User: The target is TMV resistance protein N-like: MGTHDSDWRYDVFLSFCGEDTRHTFTGHLYNALQLKGINTFMDDDGLKGGFQISLSLVKAIEESRISLVVFSENYASSSWCLDELVKIIECMKMKNQLVWPIFYKVEPSDIRHQRNRYGEAMAEHQKRLRNESEKVQKWRSALSEAANLKGWHFQTG
The starting design is a 64-residue minibinder: MSEREKILRRYEEMLEEADEDQRENLYDIMEEILEYSSNYEALFEVFEVVFEAYMEEKEEEEEQ

Folding the sequences together gives this model.
Amino acid sequence: MGTHDSDWRYDVFLSFCGEDTRHTFTGHLYNALQLKGINTFMDDDGLKGGFQISLSLVKAIEESRISLVVFSENYASSSWCLDELVKIIECMKMKNQLVWPIFYKVEPSDIRHQRNRYGEAMAEHQKRLRNESEKVQKWRSALSEAANLKGWHFQTG
Amino acid sequence: MSEREKILRRYEEMLEEADEDQRENLYDIMEEILEYSSNYEALFEVFEVVFEAYMEEKEEEEEQ
Repeated sequence: MGTHDSDWRYDVFLSFCGEDTRHTFTGHLYNALQLKGINTFMDDDGLKGGFQISLSLVKAIEESRISLVVFSENYASSSWCLDELVKIIECMKMKNQLVWPIFYKVEPSDIRHQRNRYGEAMAEHQKRLRNESEKVQKWRSALSEAANLKGWHFQTG
Repeated sequence: MSEREKILRRYEEMLEEADEDQRENLYDIMEEILEYSSNYEALFEVFEVVFEAYMEEKEEEEEQ
């Protein structure tokens, strides 16, 4: 009965905007997970590369029991983060993986409907990539789906 | 004490620490964990870590 459990290499895959939370919330979350012995994948190199998502990144997502997605102010400004999110949602649907969004100082409704900072980010992507509207639509759909999942809302206080 | 009993005790403590809005969220996530896998120990530990991060962040904001 535990064959699916034995297929996972990681307990947690962390998706986050490094500019926003790498050295604050997400870094602290990562350390807490490590102290508990939770095998966590955190890709520090996501900000260095161009457009290409590495094969090792794709495998890390596919081989994780759960993806924690830290949505923050500039998450959607990063095409790297959006490409990760599309893959995470794909794995949720196709491989029955868990996804828990963490809405860190952002409103879930802004993500769901692409309003405010998220609206601005998506408008910039659409302008920059006007000949790749299918790609931008995949990003929009992934954001909306993720915002409808059960998760944690760290509200501004 | 068994691991199952330790998990249930900790979960009950988390429910007592949470306010009403957070308690609803805890019910939903625990239900999801239990439905997902019979071997839920690691998932519960992730759940606990995120809850503790939430409570710590909330306490820091209240102190400021």
How does it sit on the target?

Advisor: Its second and third helices cover a largely hydrophobic surface that includes the target's Leu68, Trp100 and Trp152, with polar contacts around the rim. Every structure and binding effect described here is a computational prediction, not a measurement. The best design so far serves as the reference for each new one.

User: In the binder's third helix, Glu45 touches target Ile38 and Tyr54 touches target Phe154. Do E45L and Y54L weaken or strengthen binding?

Advisor: They strengthen predicted binding, and this design becomes the reference. Leu45 meets target Lys36 and Ile38, while Leu54 nestles among target Phe25, Trp152 and Phe154. Broader hydrophobic packing probably outweighs two lost salt bridges, though neither replacement can be credited alone.

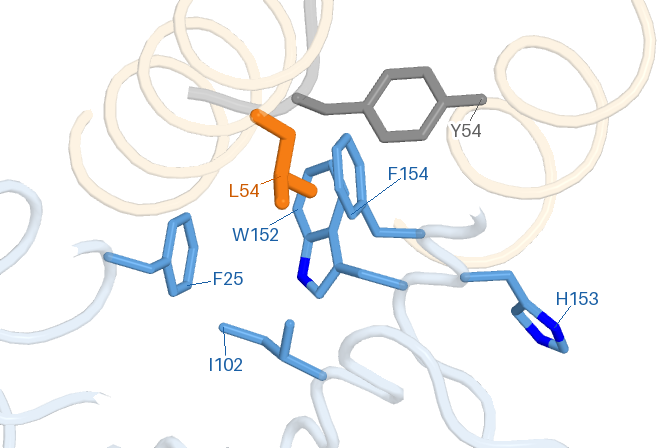
Y54L beside target Phe25, Trp152 and Phe154, with the old side chain gray, the new one orange and target residues blue. Here and below, any dashes link polar atoms that lie close in one sampled model; a bond that most other predictions lack is treated as absent in the text.

User: Binder Glu32 hydrogen-bonds to target Trp100, and binder Leu43 rests on target Arg65, Ile66 and Leu98. How do E32I and L43K look for binding?

Advisor: Poor; predicted binding deteriorates. Ile32 cannot make that hydrogen bond, and Lys43 keeps only target Leu98, perhaps because the target's Arg65 repels it.

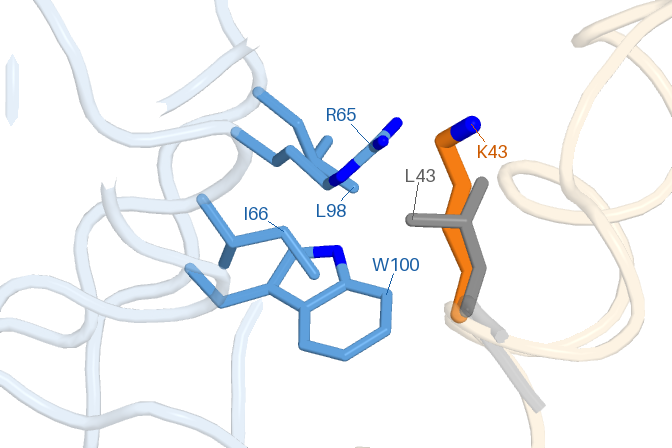
L43K beside target Arg65, Ile66 and Leu98.

User: Binder Val50 sits against target Leu68, Ile102 and Trp152, and binder Glu61 pairs with target Lys105. In which direction do V50H and E61R push binding?

Advisor: Sharply downward in the prediction, with no reliable placement of the binder. A polar ring in a greasy pocket and a positive charge facing lysine are both plausible causes.

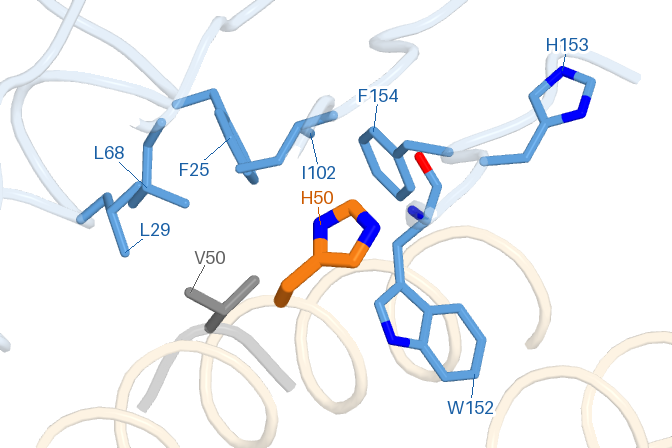
V50H with target Leu68, Ile102 and Trp152.

User: Binder Phe47 lies on target Trp100 and Trp152, near the pocket holding binder Val50. Do F47D and V50E weaken or strengthen binding?

Advisor: They greatly weaken modelled binding, and no trustworthy arrangement emerges. Burying two carboxylates against nonpolar side chains probably costs too much.

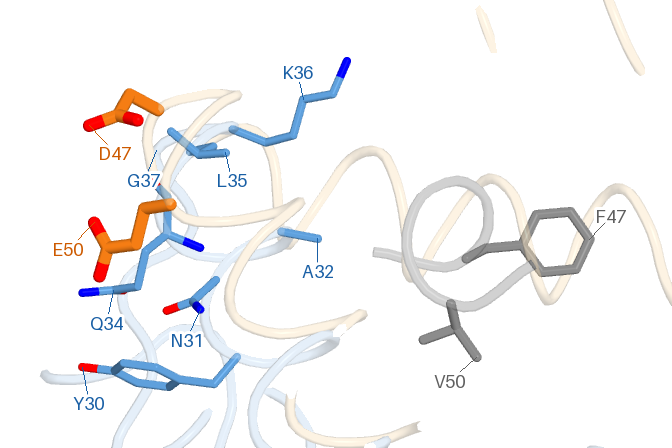
F47D and V50E laid onto the earlier design's pose, with target Ala32, Leu35 and Lys36.

User: Binder Ile33 touches target Trp100, and binder Lys58 touches target Phe154. How do I33F and K58V look?

Advisor: Very poor; computed binding falls steeply. Val58 keeps its contact, but Phe33 finds no lasting partner, and binder Glu32 and Tyr36 lose their hydrogen bonds. The larger ring may unseat the second helix.

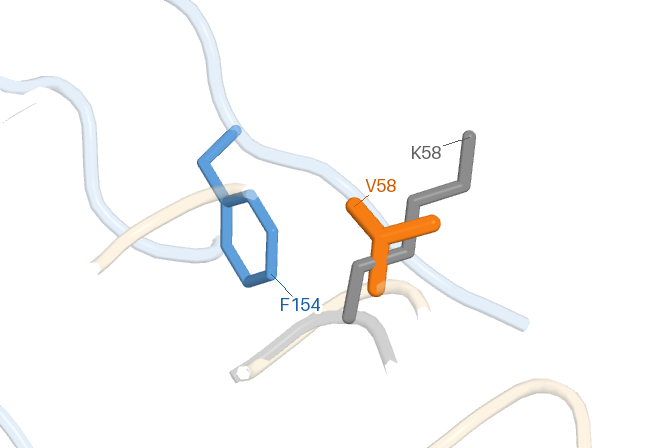
K58V beside target Phe154.

User: The binder's loop residue Asn39 has no regular partner, and its Ala53 grazes target Phe25 and Leu29. Which way do N39L and A53M push binding?

Advisor: Far downward, by prediction. Leu39 only brushes target Arg65, while Met53 reaches target His28, Leu29 and Ala32. Binder Tyr36 and Leu43 lose contacts, so the long methionine may be propping the binder away.

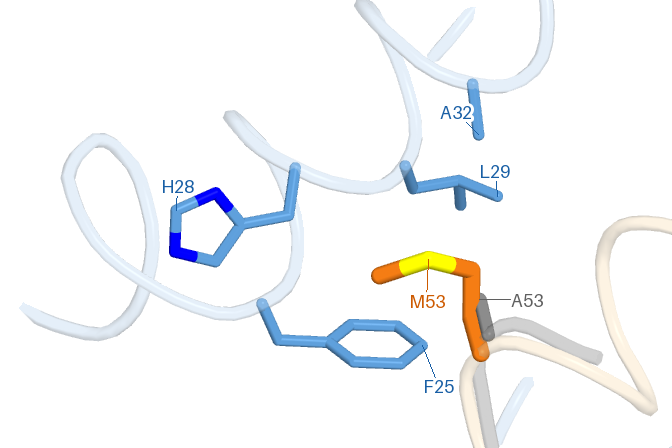
A53M beside target His28, Leu29 and Ala32.

User: Binder Val50 occupies the pocket by target Leu68, and binder Glu57 hydrogen-bonds to target Tyr104. Do V50W and E57V weaken or strengthen binding?

Advisor: They are predicted to weaken it severely, leaving the binder's position uncertain. Tryptophan probably overfills the pocket, and a valine side chain cannot supply the hydrogen bond.

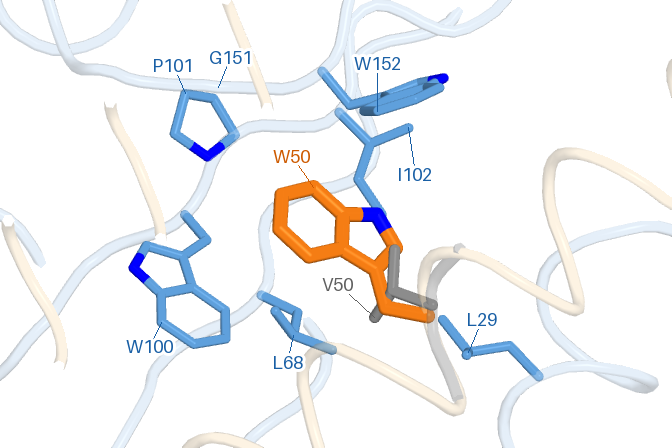
V50W with target Leu68, Ile102 and Trp152.

User: In the binder's second helix, Asp28 touches target Lys150, while Tyr36 touches target Leu98 and bonds to the backbone of target Asn96. How do D28P and Y36H look?

Advisor: Unremarkable, with expected binding about unchanged, so the reference stays. Pro28 still touches target Lys150, and His36 keeps target Leu98. Backbone hydrogen bonds to target Asn96, Gly151 and His153 disappear, suggesting they are dispensable here.

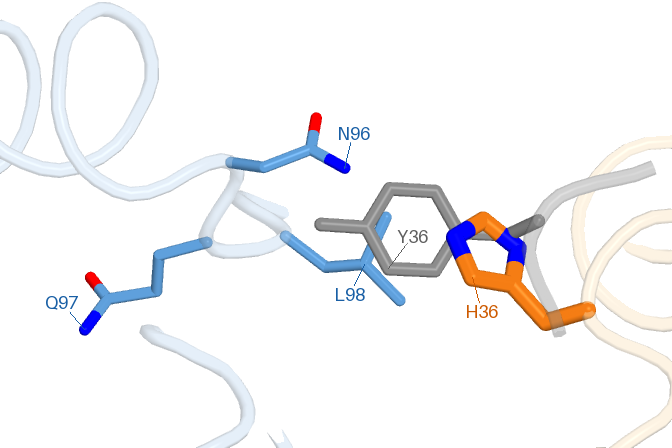
Y36H beside target Asn96, Gln97 and Leu98.

User: Binder Leu45 leans on target Lys36 and Ile38, and binder Phe51 on target Trp152. In which direction do L45F and F51L push binding?

Advisor: Steeply downward, as modelled. Phe45 loses target Ile38, and Leu51 scarcely reaches target Trp152. Both remain hydrophobic, so shape and reach probably matter.

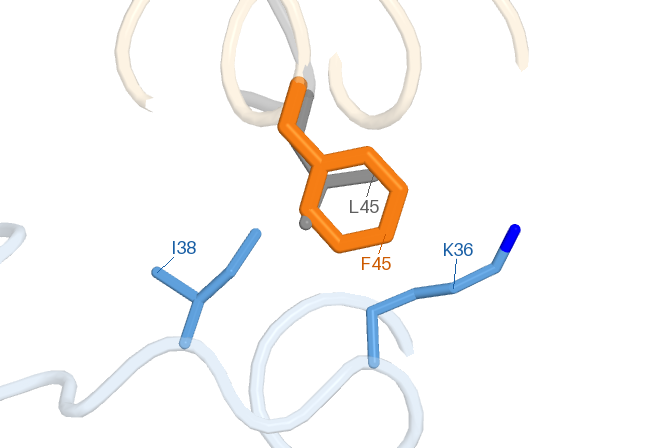
L45F beside target Lys36 and Ile38.

User: With binder Phe51 on target Trp152 and binder Glu57 bonded to target Tyr104, do F51K and E57D weaken or strengthen binding?

Advisor: They weaken predicted binding greatly. Both new residues keep the old partners, but binder Leu26 leaves target Trp152 and binder Asn25 loses its hydrogen bonds. Lysine may support the packing around that tryptophan less well than a ring does.

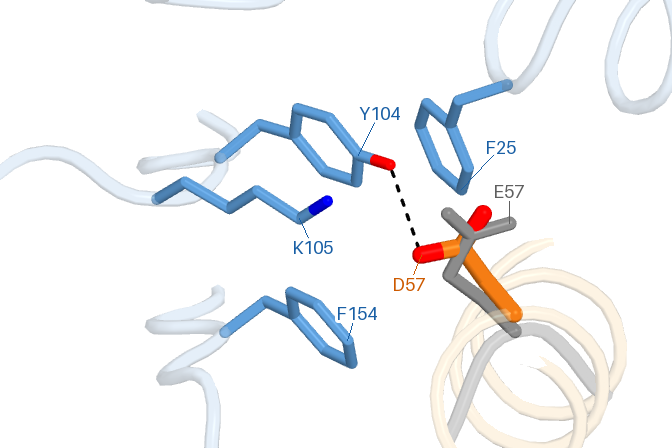
E57D beside target Phe25, Tyr104 and Phe154.

User: Binder Leu43 touches target Arg65, Ile66 and Leu98, while binder Ala53 just reaches target Phe25 and Leu29. How do L43Q and A53V look?

Advisor: Neutral; computed binding is about level, and neither is kept. Gln43 cedes target Arg65 to binder Ala42, while Val53 settles against the residues alanine only grazed. Position 43 apparently accepts polarity, and 53 a little extra bulk.

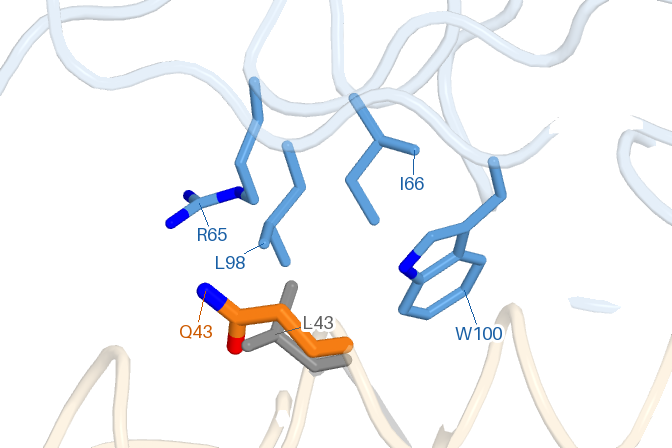
L43Q beside target Arg65, Ile66 and Leu98.

User: Take binder Leu43 again, by target Arg65, along with binder Val50, by target Leu68. Which way do L43Y and V50W push binding?

Advisor: Far downward in the prediction. Both of those contacts vanish, and binder Phe47 comes off target Trp152. Crowding at position 50 again seems likely, although tyrosine may contribute.

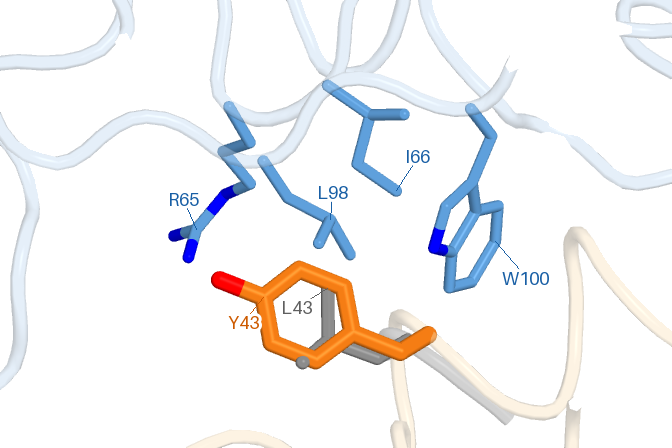
L43Y beside target Arg65, Ile66 and Leu98.

User: Binder Phe47 covers target Trp100 and Trp152, and binder Leu54 meets target Phe25, Trp152 and Phe154. Do F47Y and L54N weaken or strengthen binding?

Advisor: Neither; predicted binding is roughly steady, and the reference stands. Tyr47 holds both tryptophans, while Asn54 keeps only target Phe154. Gains elsewhere, including a salt bridge from binder Glu48 to target Lys36, may compensate.

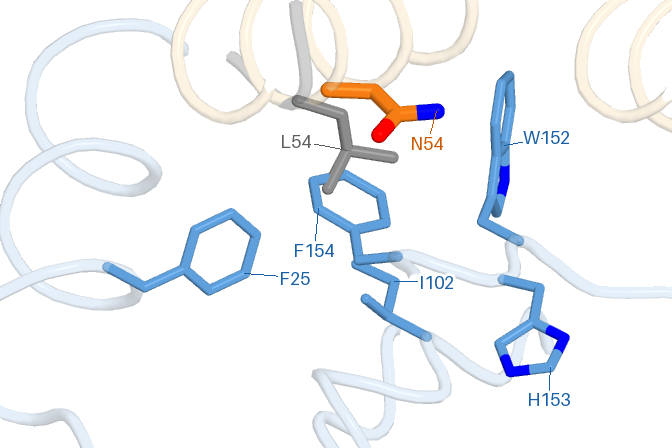
L54N beside target Phe25, Trp152 and Phe154.

User: The binder's second helix puts Leu26 on target Trp152 and Ile33 on target Trp100. How do L26T and I33G look?

Advisor: Very poor; modelled binding deteriorates sharply. Thr26 has no persistent contact, and Gly33 hardly meets its tryptophan. Both rings probably lose hydrophobic cover, and glycine may also loosen the helix.

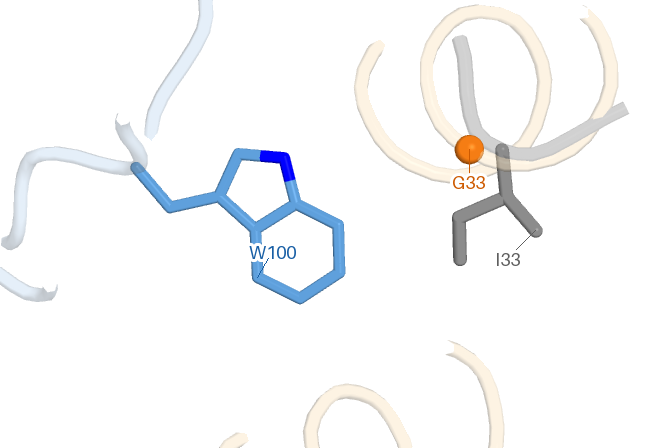
I33G beside target Trp100.

User: Binder Leu26 touches target Trp152, and binder Glu32 engages target Leu98 and Trp100. In which direction do L26V and E32A push binding?

Advisor: Strongly downward, by computation. Neither shorter side chain stays in touch with the target, suggesting that this helix needs enough reach to engage the tryptophans.

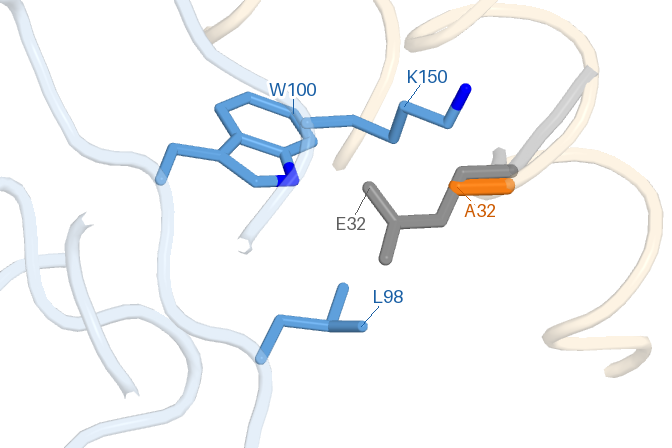
E32A beside target Leu98, Trp100 and Lys150.

User: Binder Asn25 bonds to the backbone of target Gly151 and His153, and binder Val49 rests on target Ala32, Leu33 and Lys36. Do N25Q and V49W weaken or strengthen binding?

Advisor: They are expected to weaken it greatly. Gln25 only skims its partners, while Trp49 extends toward target Phe25, His28 and Leu29. Binder Tyr36 also leaves target Asn96, so the bulky ring may shift the whole binder.

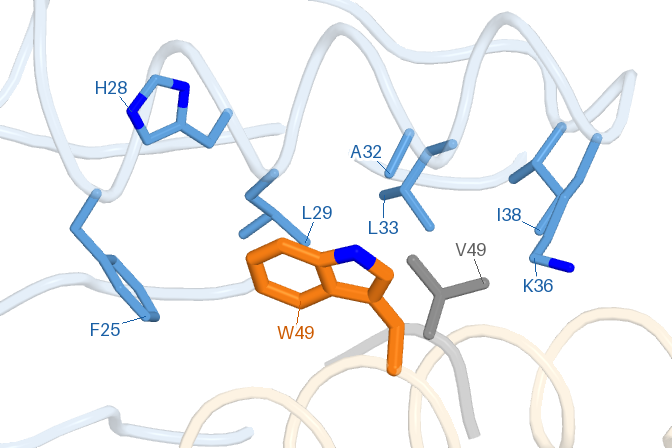
V49W among target Phe25, Leu29, Ala32 and Lys36.

User: Binder Asp21, in the second helix, has no stable contact, and binder Leu43 lies against target Arg65, Ile66 and Leu98. How do D21Q and L43E look?

Advisor: Promising: predicted binding improves, making this the new reference. Gln21 meets target His153, which gains another hydrogen bond from binder Asn25. Glu43 gives up target Leu98 but forms a salt bridge with target Arg65. Better polar pairing at either edge, or both, could explain the gain.

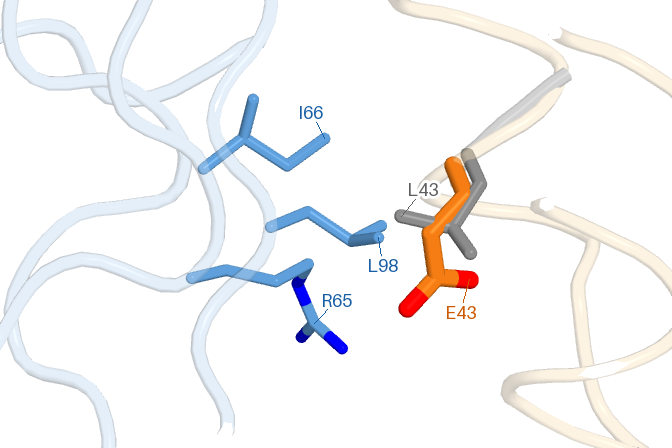
L43E beside target Arg65, Ile66 and Leu98.

User: Binder Glu52 has no consistent target partner, and binder Lys58 now only brushes target Phe154. Which way do E52D and K58R push binding?

Advisor: Nowhere much; computed binding stays put, as does the reference. The contacts are unchanged, probably because both replacements are peripheral and preserve charge.

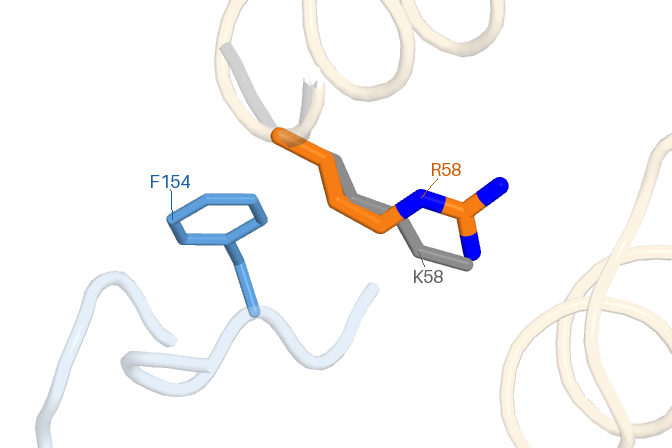
K58R beside target Phe154.

User: Binder Leu45 still touches target Lys36 and Ile38, and binder Phe51 target Trp152. Do L45F and F51W weaken or strengthen binding?

Advisor: They weaken it severely in the prediction. Phe45 keeps both partners, but binder Trp51 and Leu26 fail to hold target Trp152, and binder Gln21 leaves target His153. The larger ring at 51 may disturb that cluster, though L45F could share the blame.

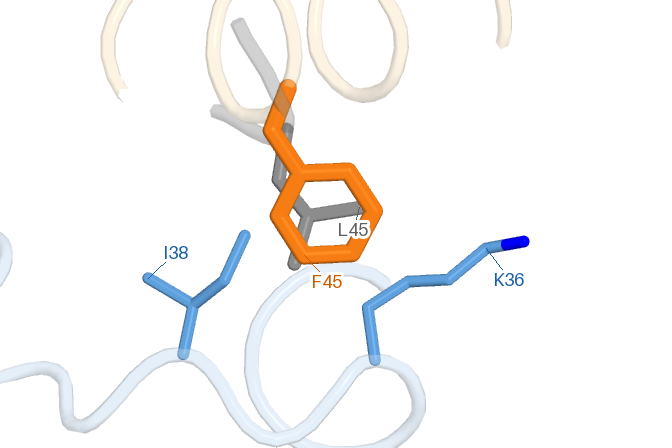
L45F beside target Lys36 and Ile38.

User: Which design is best overall?

Advisor: The one carrying D21Q, L43E, E45L and Y54L. It is predicted to bind far better than the start, with a confidently modelled interface. Its sequence is: MSEREKILRRYEEMLEEADEQQRENLYDIMEEILEYSSNYEAEFLVFEVVFEALMEEKEEEEEQ

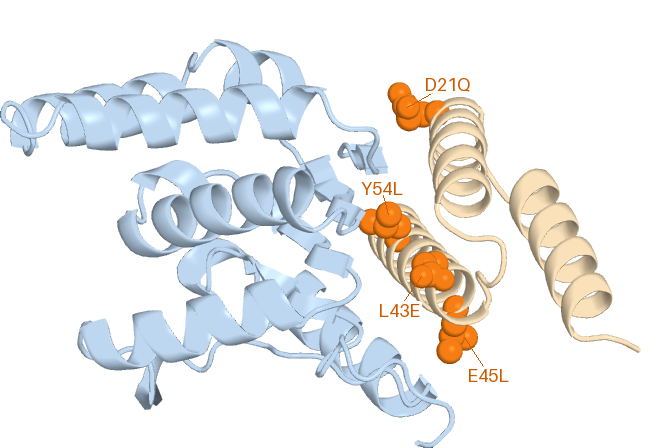
The final complex, with the target pale blue, the binder pale orange and side chains that differ from the start as orange spheres.

User: What does this target want from a binder?

Advisor: The predictions favor close hydrophobic cover of the target's Trp100 and Trp152, supplied by binder Leu26, Ile29, Ile33, Phe47 and Phe51, with a hydrogen bond from binder Glu32. Tyrosine also appears acceptable at 47. Compact valines suit binder positions 46, 49 and 50, and a small residue suits 53. Leucines at 45 and 54 extend the packing, although 54 seems more forgiving.

At the rim, they favor complementary polar residues: binder Gln21 and Asn25 by target His153, and binder glutamates at 43, 57 and 61 facing target Arg65, Tyr104 and Lys105, respectively.

Because the replacements came in pairs, these individual preferences are inferences. On the binder, the predictions argue against putting charge in the core, adding much bulk at 33, 45, 49, 50 or 53, shortening 26, 32 or 33, and exchanging Phe51.